The target is a MafI family immunity protein from Burkholderiales, possibly just one domain of it.

Target sequence: MIGVAMRYEYIAEILNKIFLELKEQRDIYEKYPNGILDFDVQMRNLDEYINSADEFGVAYEIIVVLLEKYSFKISGGNAVGLLEIGLVFGFKTSRDVDAQYSRR

Starting binder sequence: MRRRREELSEEELERLLERFRELVKILVRAAGREVWPELEERFLAILASFPSPAVAEKARRYVRTLGRIYRPPEER

All structures and outcomes described here are computed, and none comes from a measurement.

## Candidate 1: F43I

Phe43, in the binder's second helix, rests against the target's Phe91. With the replacement F43I, predicted binding is about the same. Ile43 touches the target's Leu83 instead, and the binder's Ala31 loses contact with the target's Ile74. An aromatic ring seems dispensable here when another hydrophobic side chain takes its place. The starting design remains the best design so far.

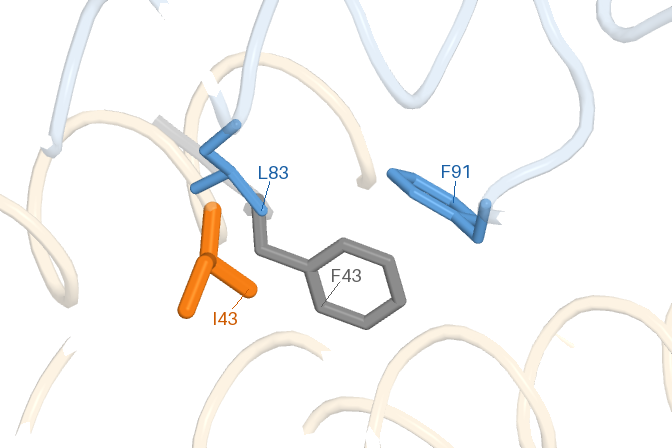
F43I beside the target's Leu83 and Phe91, with the old side chain in gray, the new one in orange and target residues in blue. Here and below, any dashes link polar atoms that lie close in one sampled model; some don't hold up in repeat predictions, and the text doesn't count them.

## Candidate 2: L23Q

L23Q changes a leucine in the binder's first helix that lies against the target's Leu83 and Phe91. The modelled interface improves, and this becomes the best design so far.

Gln23 forms a hydrogen bond with the target's Tyr60. Elsewhere, the binder's Phe43 gains contact with the target's Leu87, and its Phe50 with Phe91, while its Arg19 lets go of the target's Gly90, Phe91 and Asp96. An amide suits a tyrosine hydroxyl as leucine cannot, but the gain may also come from the rearranged packing.

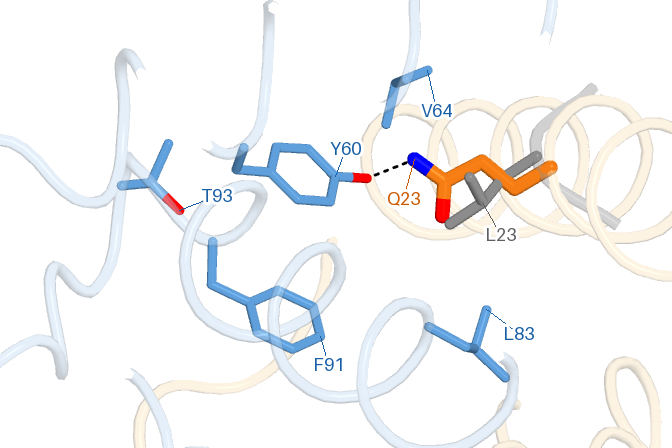
L23Q with the target's Tyr60, Val64, Leu83, Phe91 and Thr93.

## Candidate 3: R29K

Arg29, in the binder's first helix, hydrogen-bonds to the backbone of the target's Glu68 and Tyr70, and its own backbone bonds to the target's Lys73. R29K leaves computed binding essentially unchanged and is not kept. Lys29 preserves these bonds and also reaches the backbone of the target's Leu67. Either long, positive side chain appears able to serve these backbone carbonyls.

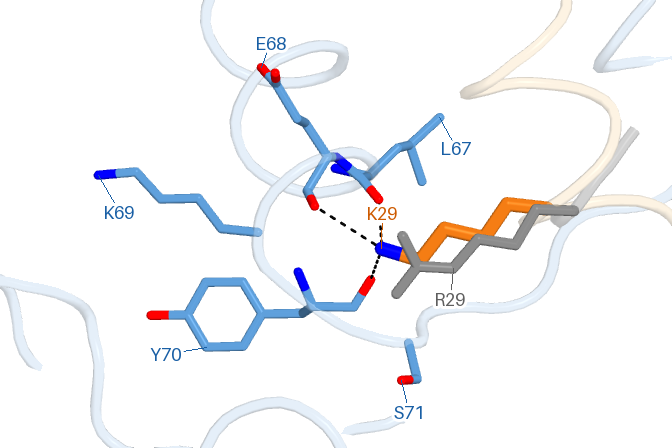
R29K beside the target's stretch from Leu67 to Ser71.

## Candidate 4: E6R and L39S

E6R alters a binder loop residue with no lasting target contact, and L39S a second-helix leucine that sits on the target's Val80 and Leu83. Predicted binding is much weaker, so both are dropped.

Arg6 finds no steady partner, and Ser39 only grazes the leucine's former neighbours. Among other shifts, the binder's Ala30 stops packing against the target's Ile74, and its Phe50 leaves Phe91. A small, polar serine probably leaves a hydrophobic patch poorly covered, though the two replacements cannot be judged separately.

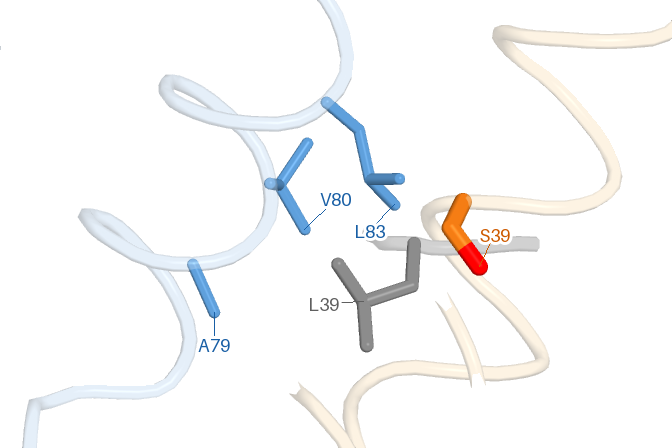
L39S with the target's Ala79, Val80 and Leu83.

## Candidate 5: R29H

R29H puts histidine in place of the binder arginine that bonds to the backbone of the target's Glu68, Tyr70 and Lys73. The modelled interaction holds steady, and the arginine stays. His29 retains only the bond from its own backbone to Lys73, while the binder's Ala30 picks up the target's Leu67. The side-chain hydrogen bonds at position 29 therefore seem to contribute little.

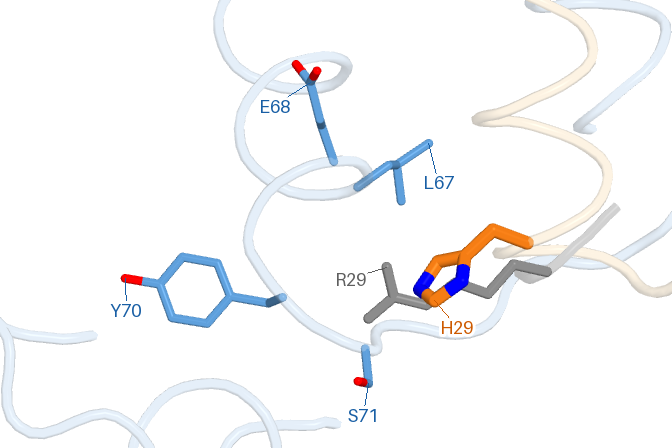
R29H near the target's Leu67, Glu68, Tyr70 and Ser71.

## Candidate 6: L27V and A30L

Both replacements fall in the binder's first helix. Leu27 nestles against the target's Ala79, Leu82 and Leu83, while Ala30 touches the target's Ile74 and shares a backbone hydrogen bond with it. With L27V and A30L, computed binding goes down sharply, and neither is kept.

The binder can no longer be placed reliably, so its new contacts are unknown. Valine may be too short to fill the leucine's site, or leucine too bulky where the two backbones meet, or both.

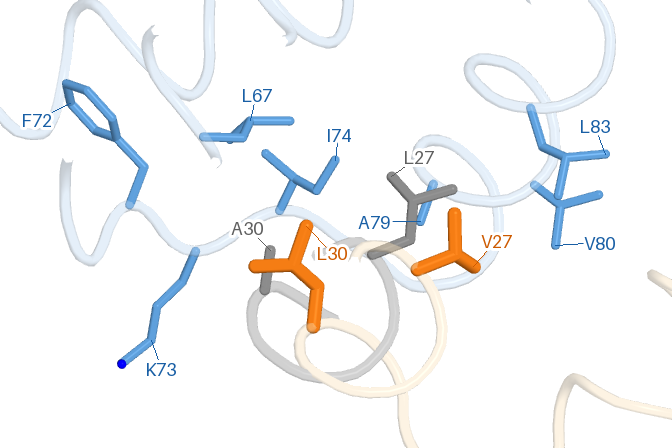
L27V and A30L with nearby target residues, including Leu67, Ile74, Ala79 and Leu83.

## Candidate 7: L8Y and R42H

The binder's loop residue Leu8 touches the target's Phe91. Arg42, in its second helix, lies along the target's Val80 and Glu84 and forms a salt bridge with the latter. Under L8Y and R42H the modelled interface deteriorates, and the pair is discarded.

Tyr8 has no stable contact, and the binder's Phe50 also leaves Phe91. His42 keeps the packing but offers Glu84 a hydrogen bond in place of the salt bridge. Histidine is mostly uncharged, so lost charge pairing could be the cause, as could the reduced cover on Phe91.

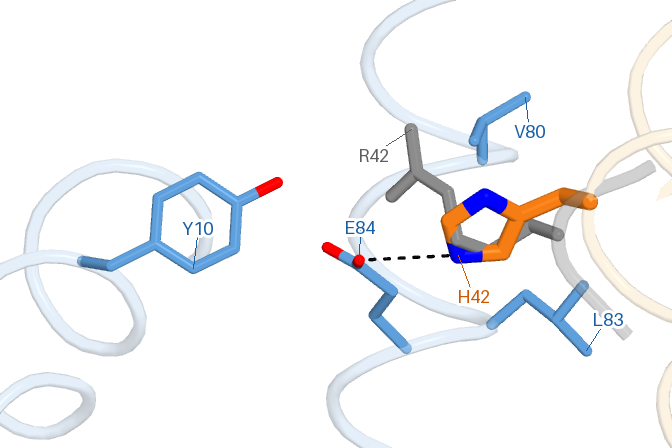
R42H with the target's Tyr10, Val80, Leu83 and Glu84.

## Candidate 8: I46L

In the best design so far, Ile46 of the binder's second helix leans on the target's Glu84. I46L makes no appreciable difference to predicted binding and is not adopted. Leu46 contacts the target's Ile2 and Leu87 instead, apparently an even trade between side chains of equal size and similar chemistry.

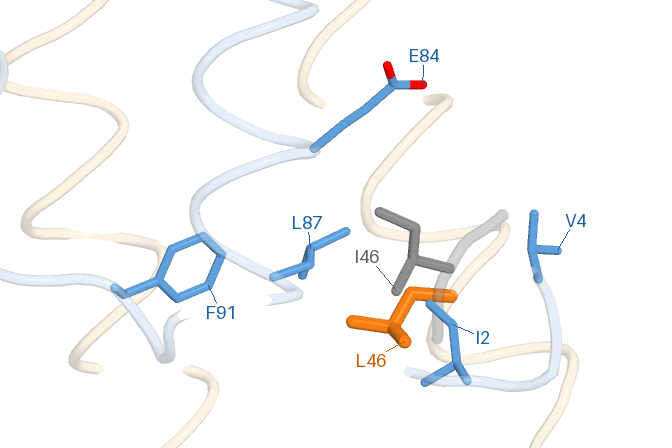
I46L among the target's Ile2, Val4, Glu84, Leu87 and Phe91.

## Candidate 9: R4P and I46L

Here I46L, at the binder residue touching the target's Glu84, is paired with R4P, at a loop residue with no steady contact. Computed binding stays level, and neither is carried forward. Leu46 meets the target's Leu87, and the binder's Arg29 adds packing against the target's Glu68. Pro4 remains unengaged, which probably explains why so stiff a residue is tolerated.

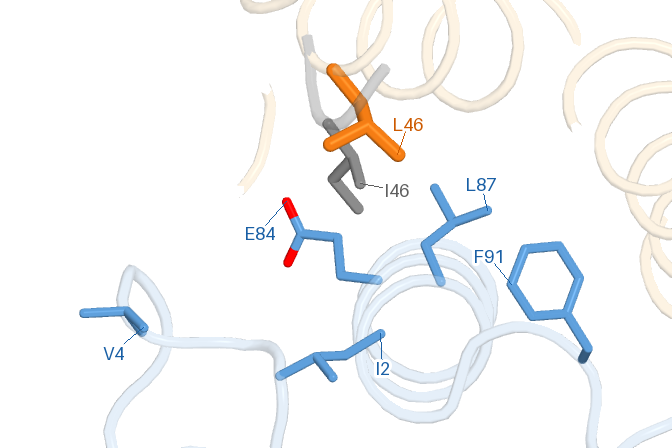
I46L in this pairing, with the target's Ile2, Val4, Glu84, Leu87 and Phe91.

## Candidate 10: R19F and R42K

Arg19, in the binder's first helix, has had no stable target contact since L23Q. The binder's Arg42 touches the target's Val80 and forms a salt bridge with Glu84. With R19F and R42K the modelled interaction gets stronger, making this the best design so far.

Phe19 settles onto the target's Gly86 and Leu87, and Lys42 keeps the arginine's packing and salt bridge. Glycine has no side chain, so it leaves room for a flat ring to lie close to the helix. That new packing is a plausible source of the gain, although neither replacement is tested alone. The binder's Gln23 loses its bond to the target's Tyr60, suggesting that this bond is not essential.

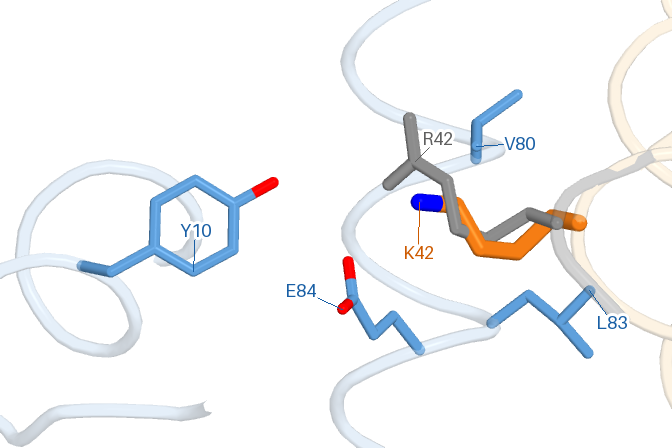
R42K with the target's Tyr10, Val80, Leu83 and Glu84.

## Candidate 11: R29K

The binder's Arg29 now bonds to the backbone of the target's Leu67, Glu68 and Lys73, and also packs against Glu68. On this background, R29K yields much the same predicted binding and is set aside. Lys29 keeps those bonds and adds the backbone of the target's Tyr70, but gives up the packing. The position again appears permissive.

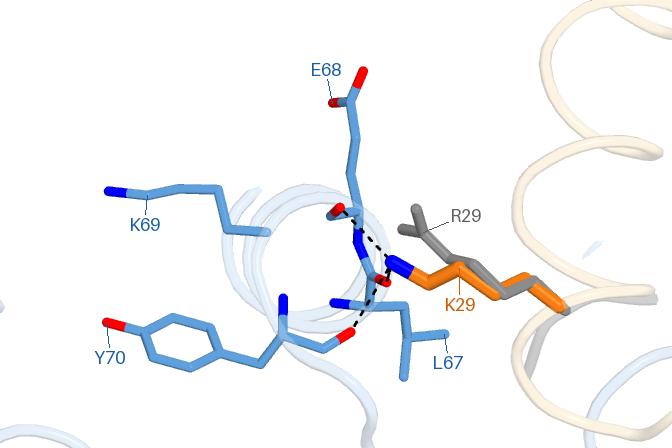
R29K beside the target's Leu67, Glu68, Lys69 and Tyr70.

## Candidate 12: F50Y

F50Y adds a hydroxyl to a binder loop residue that rests on the target's Phe91. The modelled interface neither improves nor deteriorates, so phenylalanine stays. Tyr50 only brushes the target's Phe91 and Arg95, while the binder's Gln23 regains its bond to the target's Tyr60. Either these shifts offset each other or neither matters much.

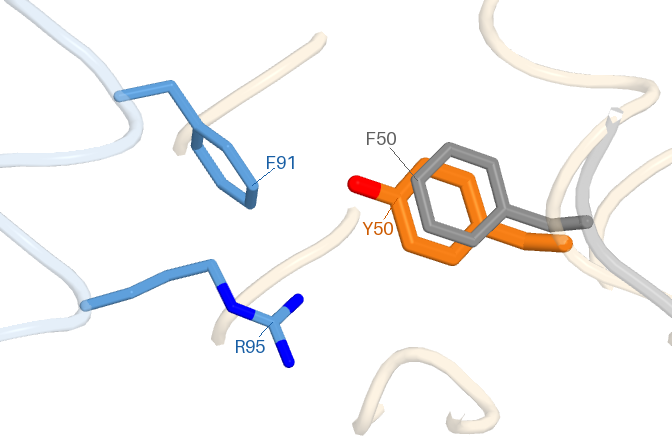
F50Y near the target's Phe91 and Arg95.

## Candidate 13: E22R

Glu22, in the binder's first helix, has no lasting target contact in the best design so far. Reversing its charge with E22R leaves computed binding about where it was, and the replacement is not kept. Arg22 also lacks a partner, which likely explains the indifference. The bond from the binder's Gln23 to the target's Tyr60 reappears without evident benefit.

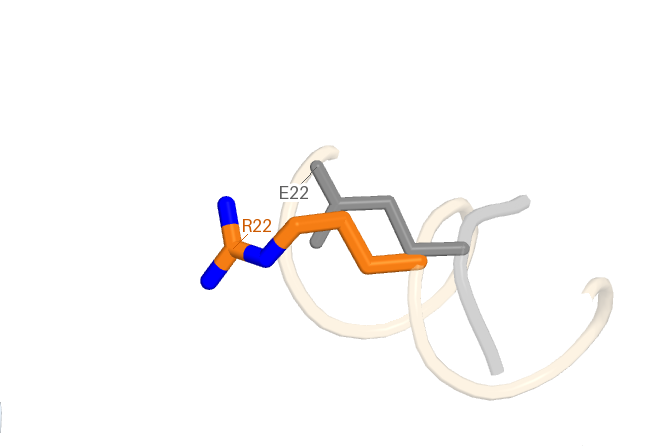
E22R, with no target residue close enough to be drawn.

## Candidate 14: E12Q

E12Q removes the charge from a residue in the binder's first helix that makes no steady contact with the target. Predicted binding is effectively unchanged, and Glu12 is retained. Gln12 is just as unengaged, so the charge here probably matters little to the interface.

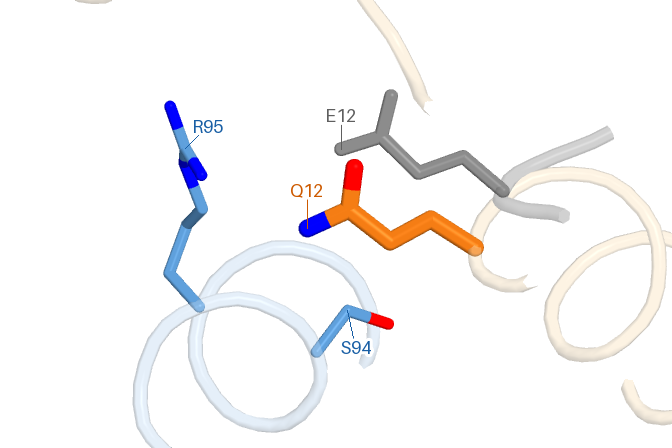
E12Q with the target's Ser94 and Arg95.

## Candidate 15: L39Y

The binder's Leu39 covers the target's Val80 and Leu83. When L39Y is made on its own, the modelled interaction gets far weaker, and the leucine stays.

Tyr39 touches both residues and the target's Ala79 too, and the binder's Gln23 bonds to the target's Tyr60. However, the binder's Ala30 loses its packing on the target's Ile74, as it does in the candidate containing L39S. The larger ring may prop the binder away from its close fit. Together, the two candidates suggest that this site needs a hydrophobic side chain of about leucine's size.

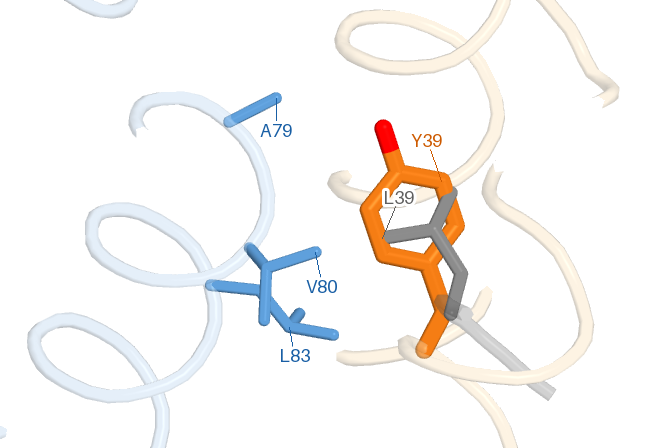
L39Y against the target's Ala79, Val80 and Leu83.

## Candidate 16: F20Y and A31E

In the binder's first helix, Phe20 contacts the target's Leu83 and Ala31 contacts its Ile74. F20Y and A31E together send computed binding down steeply, and both are left behind.

No trustworthy binding pose emerges, so there are no contacts to explain the drop. Each replacement brings a polar group to a hydrophobic contact, and glutamate adds considerable bulk and charge. Either could be responsible.

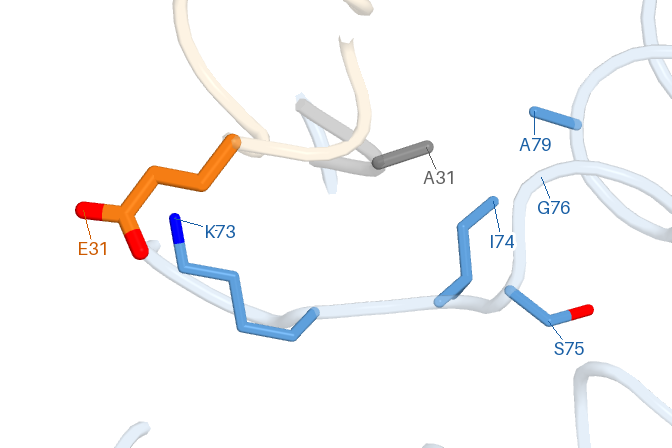
A31E laid onto the earlier design's pose, with the target's Lys73, Ile74, Ser75, Gly76 and Ala79.

## Candidate 17: R2M

Arg2, in the loop at the binder's N-terminus, only skims the target's Lys92. With R2M the modelled interface is about as good as before, and the replacement is not adopted. Met2 makes no stable contact, suggesting that this end of the chain contributes little.

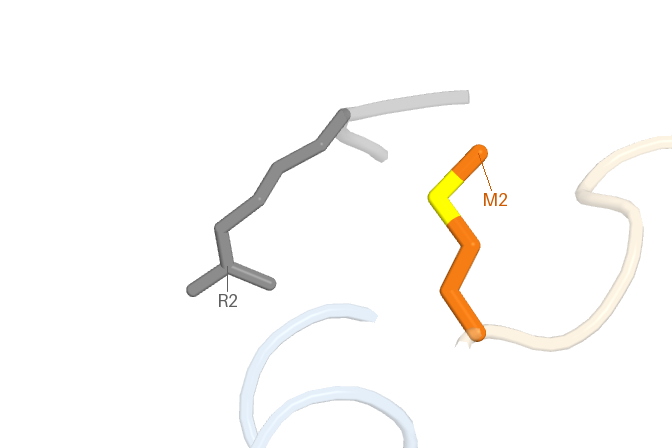
R2M, with the old binder laid onto the new pose and no target residue near enough to be drawn.

## The best design

Candidate 10 is the best overall, carrying L23Q, R19F and R42K. Its predicted binding is much stronger than that of the starting design, and its interface is modelled with confidence.

Final binder sequence: MRRRREELSEEELERLLEFFREQVKILVRAAGREVWPELEEKFLAILASFPSPAVAEKARRYVRTLGRIYRPPEER

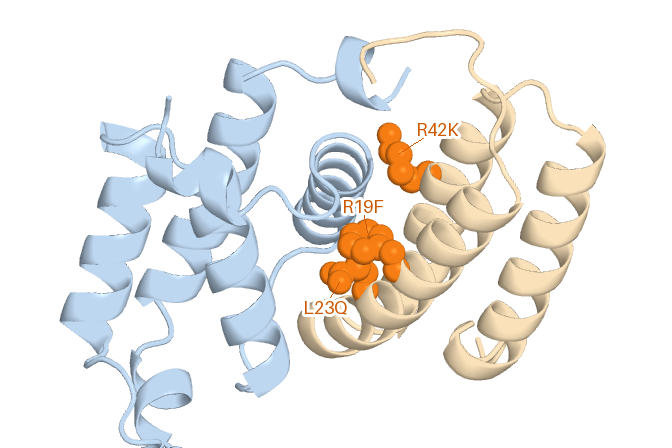
The whole final complex, with the target in pale blue, the binder in pale orange and the side chains that differ from the start as orange spheres.

## What this target wants from a binder

The predictions favor close hydrophobic packing along the target's surface from Ala79 to Phe91. On the binder, that means leucine at 27 against Ala79, Leu82 and Leu83, leucine at 39 against Val80 and Leu83, and phenylalanine at 20 against Leu83. The best design adds an aromatic ring at 19 over Gly86 and Leu87, and covers Phe91 with Leu8, Leu16 and Phe50. Small residues at binder positions 30 and 31 appear to let the backbone approach and bond to the target's Ile74.

Among the binder's polar residues, the models prefer glutamine to leucine at 23, even though its bond to the target's Tyr60 comes and goes. They also appear to favor lysine or arginine at 42, opposite the target's Glu84. Position 29 accepts arginine, lysine or histidine, positions 43 and 46 tolerate the hydrophobic alternatives tried, and replacements at 2, 4, 12, 22 and 50 make little difference.

The clearest thing to avoid is a bulky tyrosine at binder position 39. On the evidence of paired replacements only, the predictions also argue against serine at 39, a shorter side chain at 27, larger ones at 30 or 31, tyrosine at 8 or 20, and giving up the positive charge at 42.